The starting design was a 74-residue, three-helix minibinder set against a winged helix-turn-helix transcriptional regulator from Streptomyces.

Target sequence: MTRSRAGDPDVCGVTAAVAVIDGKWKTALLWLLEAGPRRPGELRRELPGLSEKVLTATLREMAGDGLVEREVFDVLPLKTVYSLTPFGRELSEALAPLADWGHRRLEVLAAARRSS

Starting binder: PTVKEQIISEFENARRLLQEAKANPGDKEKDKAFDKMFIGLQITVMALGKNPAVSAENKELAPAKLRELIRMIA

Co-folded model of the target and the binder:
Amino acid sequence: MTRSRAGDPDVCGVTAAVAVIDGKWKTALLWLLEAGPRRPGELRRELPGLSEKVLTATLREMAGDGLVEREVFDVLPLKTVYSLTPFGRELSEALAPLADWGHRRLEVLAAARRSS
Amino acid sequence: PTVKEQIISEFENARRLLQEAKANPGDKEKDKAFDKMFIGLQITVMALGKNPAVSAENKELAPAKLRELIRMIA
């Protein structure tokens, strides 16, 4: 039984997306996973200050929101890799126009300050 | 300002907000101010990486600045 399914009645896709952009480490993990699959140790080396406990919890939340998937390879020692799902990559692509809008808003605010 | 100047300026502002939060432990407003800027910069770096009009130099600069900022948090 898993809490990672989008069909969970307490999980809304839009709510999950908003939670990612309001999450300090979730957005950083999204950024790193855009470049491809990563092992937990690789993610921790890229994000100093992010404990193993917090990383694991954050990745579980992202998996529950349908954004990442976990793969365990049958090798010794066991190898766990996280990657973006197609849905997670779609979220990453959707952030670009939001960023563009935000930057245009800053130009509007800067122009107002110059006229003062 | 150029894209490069804007990248540098935004990360300088984030550095200042981080330093203010560190100098004022327990100040929730300063913590929130940094966290919001940090999240915004992460999204900006992802967006710049996807924009074909952004120069190769700036596609390298923005993530490098983000990694530098992340190291300062630790």

All structures and effects on binding were computed, not measured.

Binder helix 2 supplied most of the interface. D35, F38 and I39 gathered around target D22, G23 and K24, while Q42 hydrogen-bonded to the target backbone. Further along, I43, M46 and A47 met target L95, W31 and A96, respectively, and K50 formed a salt bridge with target E34. Helix 3 covered target W31, E46, L47 and P48.

Each trial mutated the best binder so far, called the parent.

## Trial 1

E10→K with I39→L was predicted to diminish binding sharply. I39 had rested against target D22, G23 and K24, whereas E10 only grazed target H103 and L106. The variant could not be placed reliably. Leucine's different branching may fit that loop badly, but the charge reversal could also have contributed.

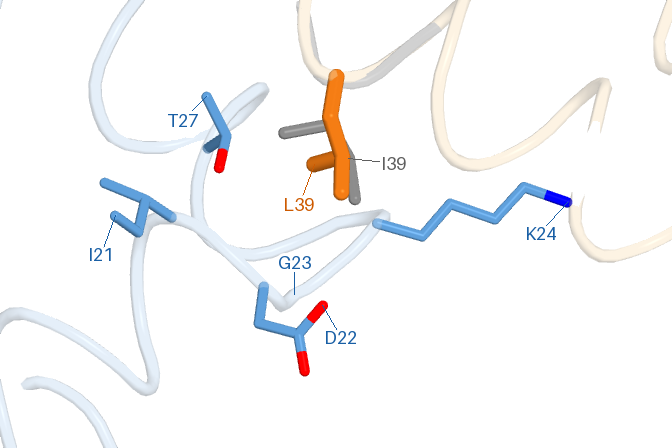
I39→L overlaid on the parent's pose near target I21, D22, G23, K24 and T27, with the old side chain gray, the new one orange and target residues blue. The close-ups each come from a single predicted structure, whose polar contacts are dashed; the text counts only contacts that most of the models share.

## Trial 2

A56→Q left predicted binding about the same and was not kept. Neither side chain at this helix 3 position made lasting contact with the target. The hydrogen bond from binder T44 to target H103 disappeared, suggesting that it mattered little.

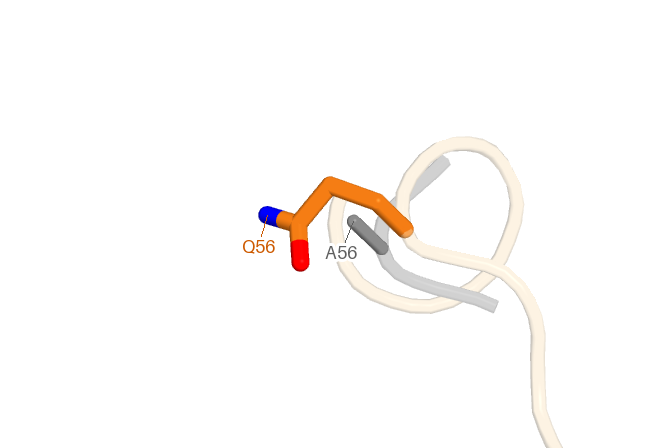
A56→Q, with no target residue near enough to draw.

## Trial 3

E12→D made no appreciable difference to predicted binding, so the parent stayed. This shortened an acidic side chain on helix 1 that engaged the target neither before nor after. Binder T44 again lost its hydrogen bond to target H103 without evident cost.

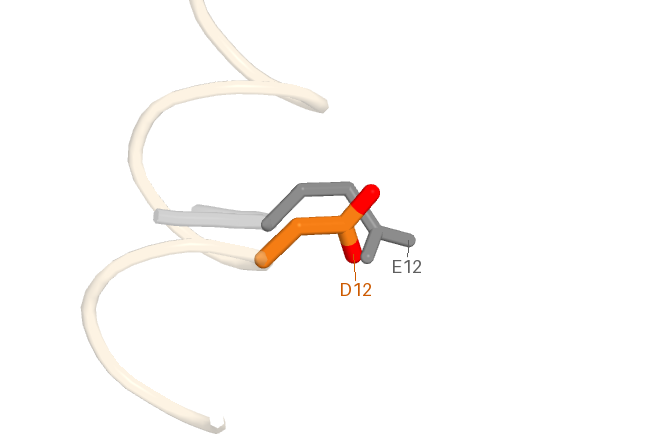
E12→D, with no target residue in drawing range.

## Trial 4

I43→M gave a poorer predicted binder. On helix 2, I43 had leaned on target L95, and the methionine variant had no dependable pose. Both residues are hydrophobic, so the site probably favors isoleucine's compact, branched shape over a longer, flexible chain.

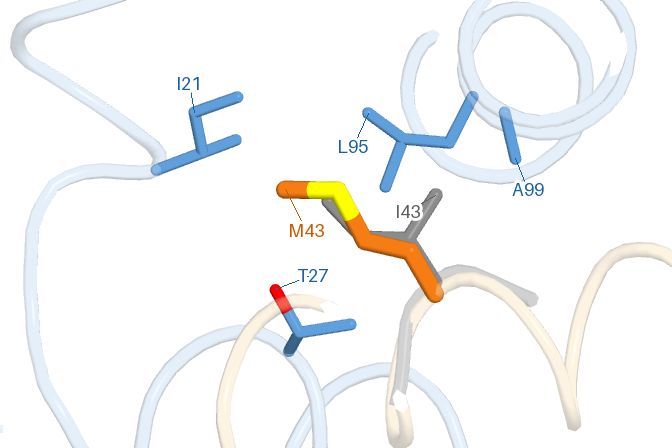
I43→M beside target I21, T27, L95 and A99.

## Trial 5

Q6→K with N58→D was predicted to boost binding, and the pair became part of the parent. Q6 on helix 1 had no stable target partner, but K6 formed a salt bridge with target E107. Position 58 on helix 3 stayed out of contact. The new charge pair is a plausible explanation, although neither mutation was tested alone.

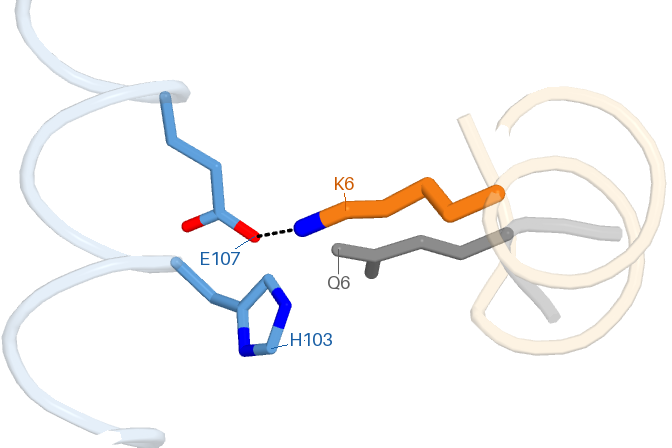
Q6→K near target H103 and E107.

## Trial 6

D35→E diminished predicted binding. D35 had lain against target K24 and formed a salt bridge with it, while the variant's placement was uncertain. Glutamate keeps the charge but adds a methylene, which suggests that this pairing depends on reach as well as charge.

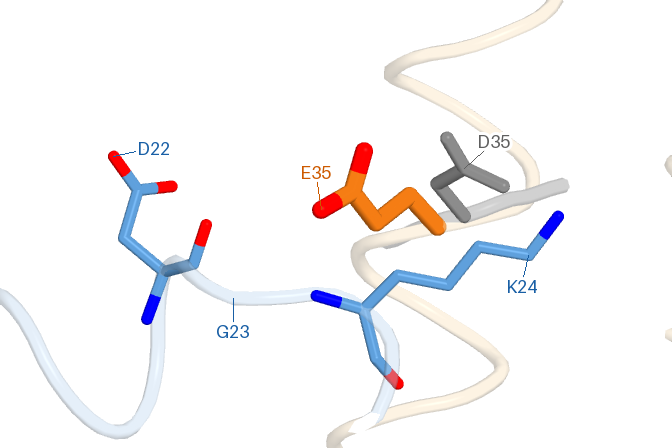
D35→E beside target D22, G23 and K24.

## Trial 7

Combining V45→W and A47→F produced a poorer predicted binder. V45 had touched target W31, but tryptophan found no steady partner. F47 extended alanine's contact with target A96 to L95 and A99. Neighboring contacts shifted too: binder I43 gained target A99, while binder M46 lost target L30. The added bulk may have disturbed how helix 2 sat.

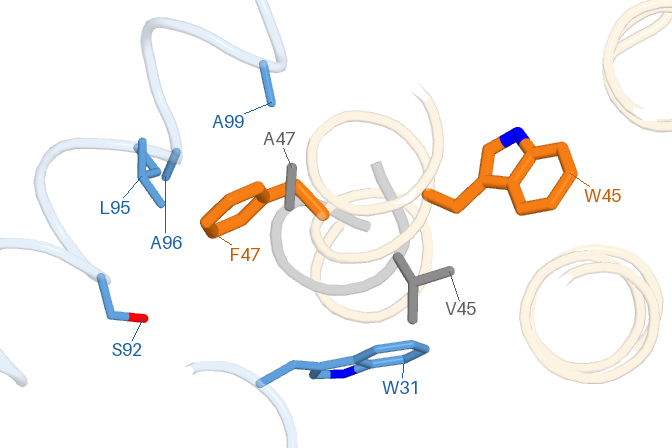
V45→W and A47→F among target W31, S92, L95, A96 and A99.

## Trial 8

With K6→H and I70→W, predicted binding was essentially unchanged, and the parent was retained. H6 lost the salt bridge to target E107. On helix 3, W70 kept target W31 and L47, gave up P48 and reached A28 and L32. A gain there may have offset a loss at position 6, or both mutations may have mattered little.

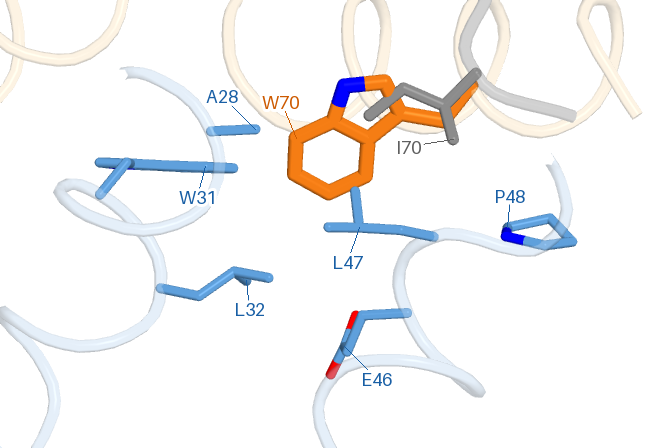
I70→W among target A28, W31, L32, E46, L47 and P48.

## Trial 9

R71→D was predicted to diminish binding. R71 on helix 3 had no persistent target contact, and the variant had no trustworthy pose, so contacts do not explain the result. An acid could be unfavorable near target E46 or at the helix's C-terminal end, but that is conjecture.

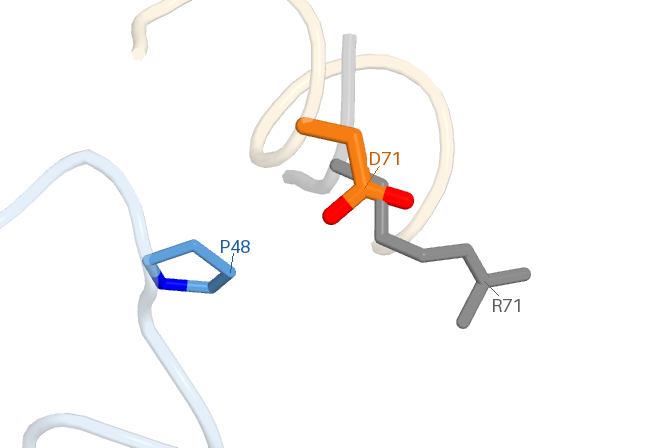
R71→D near target P48.

## Trial 10

I43→R made a much poorer predicted binder. I43 had nestled against target T27 and L95, and no convincing pose emerged with arginine. A long, charged side chain is probably costly to bury here. Together with the methionine result, this pointed to a preference for a compact hydrophobic residue.

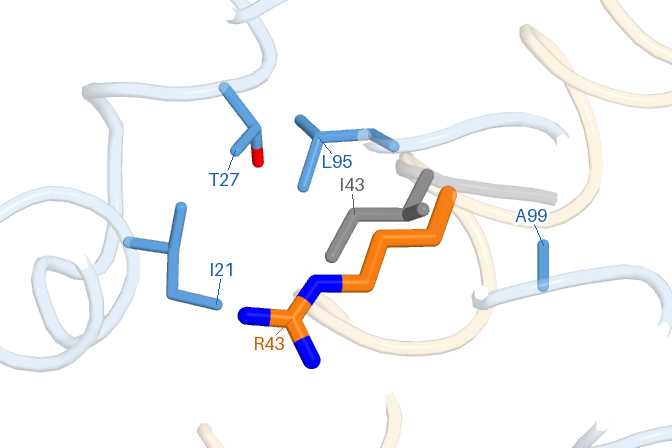
I43→R overlaid on the parent's pose, with target I21, T27, L95 and A99.

## Trial 11

E29→A plus M37→H yielded a better predicted binder, which became the parent. Neither helix 2 position held a steady target contact before or after, leaving no direct explanation at the interface. An effect on the binder's own fold is possible, since alanine favors helices, but the two contributions were not separated.

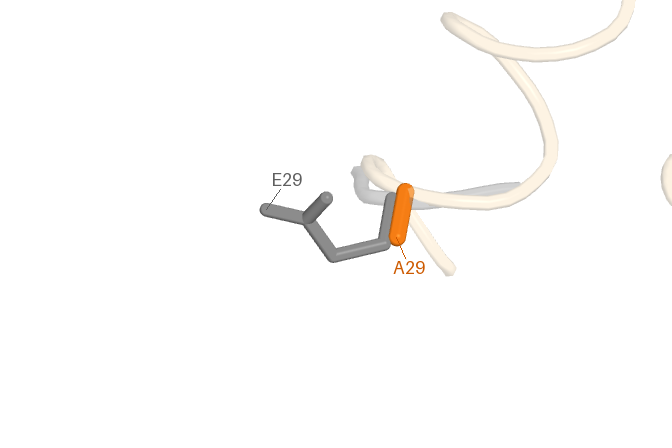
E29→A, with no target residue close enough to show.

## Trial 12

F34→W with I39→F greatly diminished predicted binding. F34 had only brushed target K24, while I39 fitted against target D22, G23 and K24. The variant could not be positioned with confidence. Larger rings may crowd this stretch of the target, although, as in trial 1, the I39 mutation was not isolated.

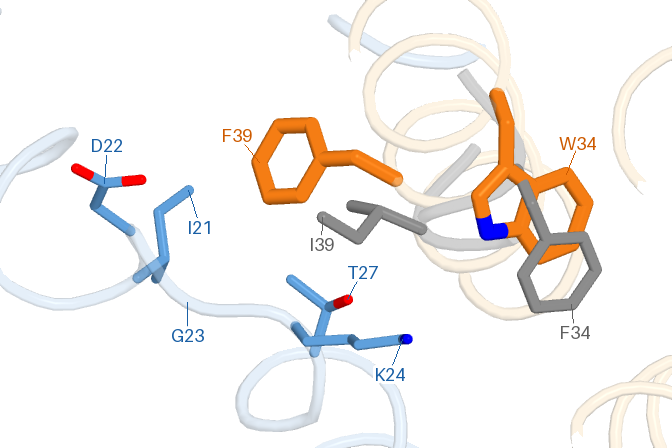
F34→W and I39→F near target I21, D22, G23, K24 and T27.

## Trial 13

A47→E and K50→R together gave a far poorer predicted binder. A47 had sat against target A96, and K50 had engaged target E34, S92 and E93. No reliable pose remained. Glutamate may have brought charge into a snug nonpolar spot, or arginine may have failed to reproduce lysine's geometry.

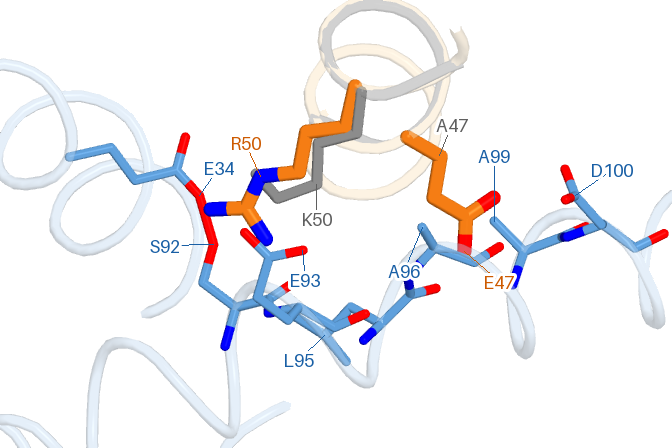
A47→E and K50→R overlaid on the parent's pose, near target residues including E34, S92, E93 and A96.

## Trial 14

Q42→T was predicted to boost binding and was carried forward. Q42 had hydrogen-bonded to target T27 and to the backbone of target K24 and A28. Threonine gave up those bonds and settled against target T27 and W31, while binder F38 traded target W25 for A28. A small, branched residue may fit better here, and glutamine's hydrogen bonds may not have repaid the cost of burying its amide.

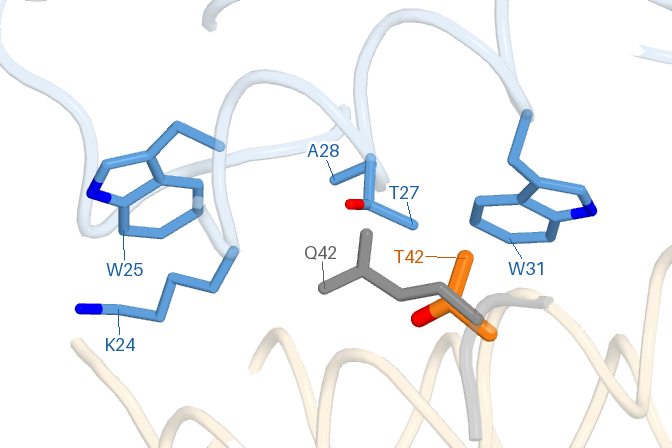
Q42→T among target K24, W25, T27, A28 and W31.

## Trial 15

K50→L resulted in a poorer predicted binder. Lysine had made a salt bridge with target E34, hydrogen-bonded to S92 and lain along E93. Leucine merely skimmed target S92, E93 and A96. This polar, acidic patch appears to reward lysine's reach and charged tip.

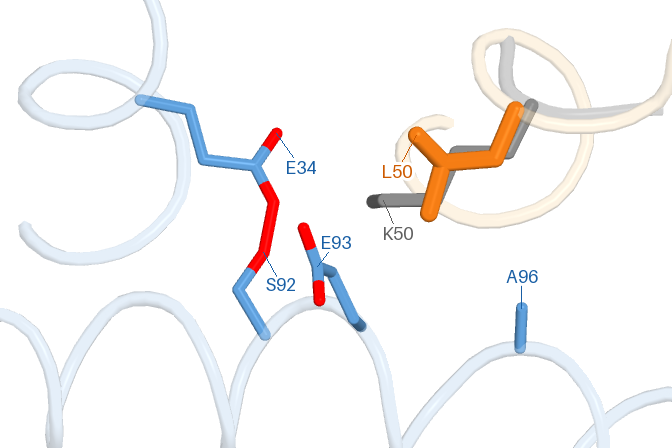
K50→L near target E34, S92, E93 and A96.

## Trial 16

R67→W with R71→Q was predicted to diminish binding. R67 had combined contact with target W31 and a salt bridge to target E46. Tryptophan touched both but could not pair charges, and position 71 made only glancing contact either way. The lost salt bridge is a likely cause, though trial 9 suggested that position 71 can matter too.

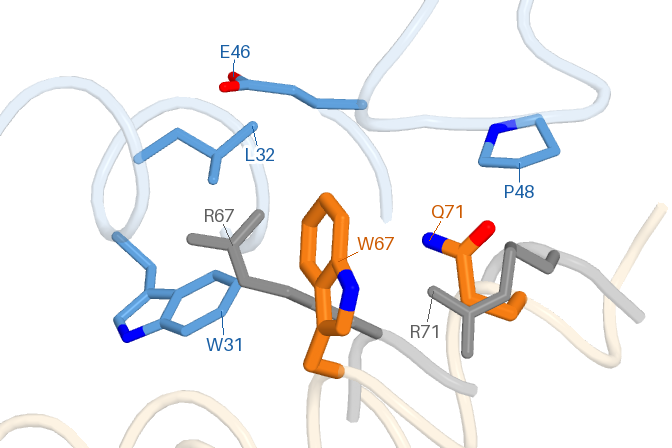
R67→W and R71→Q beside target W31, L32, E46 and P48.

## Trial 17

The variant carrying F34→Y and A47→V was a poorer predicted binder. Tyrosine, like phenylalanine, scarcely reached target K24. Valine kept target A96 and added L95, but binder M46 lost target S92 and binder I73 lost target W25. Even modest bulk at position 47 may shift the binder, though the tyrosine cannot be ruled out.

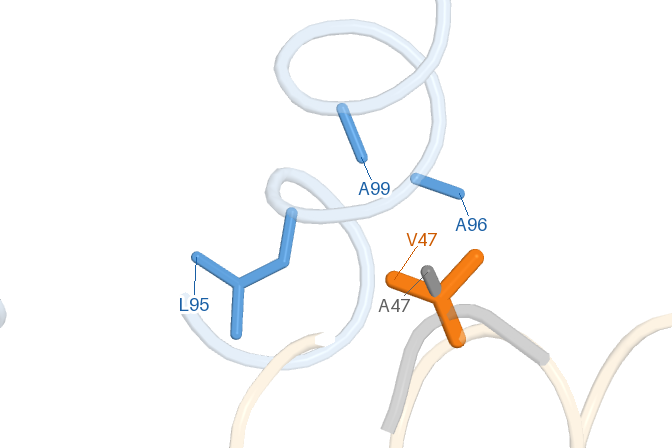
A47→V against target L95, A96 and A99.

## Trial 18

F38→L paired with P63→F diminished predicted binding. F38 had spanned target K24 and A28, while leucine reached only K24. F63 made fuller contact with target W31 than proline had, but binder R67 lost its hold on that ring. Either reduced coverage at position 38 or competition for target W31 could account for the result.

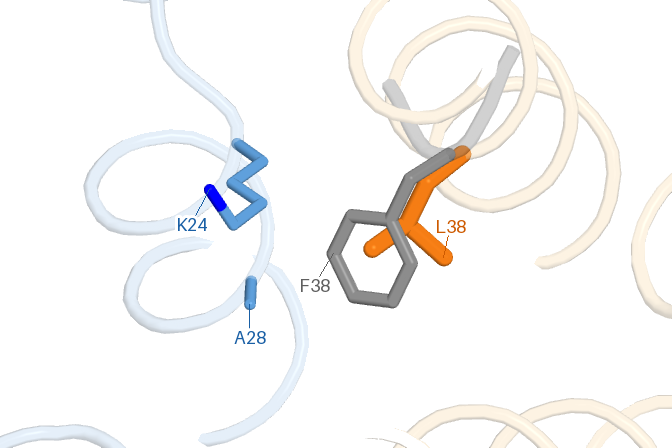
F38→L beside target K24 and A28.

## The resulting design

The best design came from trial 14 and was a far better predicted binder than the start. It carried Q6→K, E29→A, M37→H, Q42→T and N58→D.

Final binder: PTVKEKIISEFENARRLLQEAKANPGDKAKDKAFDKHFIGLTITVMALGKNPAVSAEDKELAPAKLRELIRMIA

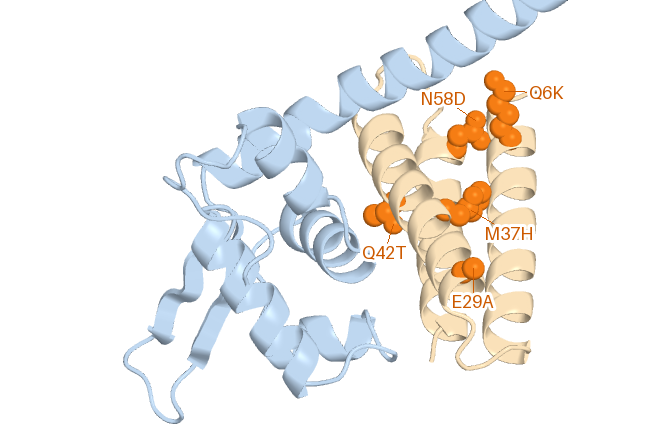
The final complex, with the target pale blue, the binder pale orange and side chains that differ from the start as orange spheres.

## What this target wants

The predictions favored a closely fitted helix 2, with threonine at 42 against target T27 and W31 and isoleucine at 43 against target L95. They also supported an aromatic F38, a branched I39 and a small A47, although those positions were only mutated alongside others. Binder M46, L66 and I70 completed the hydrophobic cover around target W31.

Around that center, the favored design paired charges: binder D35 with target K24, K50 with target E34, and R67 with target E46. Lysine at 6 may help, but the evidence was weaker.

The predictions argued against lengthening D35, placing a long or charged residue at 43, making 50 hydrophobic or making 71 acidic. Every variant that enlarged A47 also fared worse, even when it gained contacts. Shape and well-placed charge appeared to matter more than extra bulk or extra hydrogen bonds.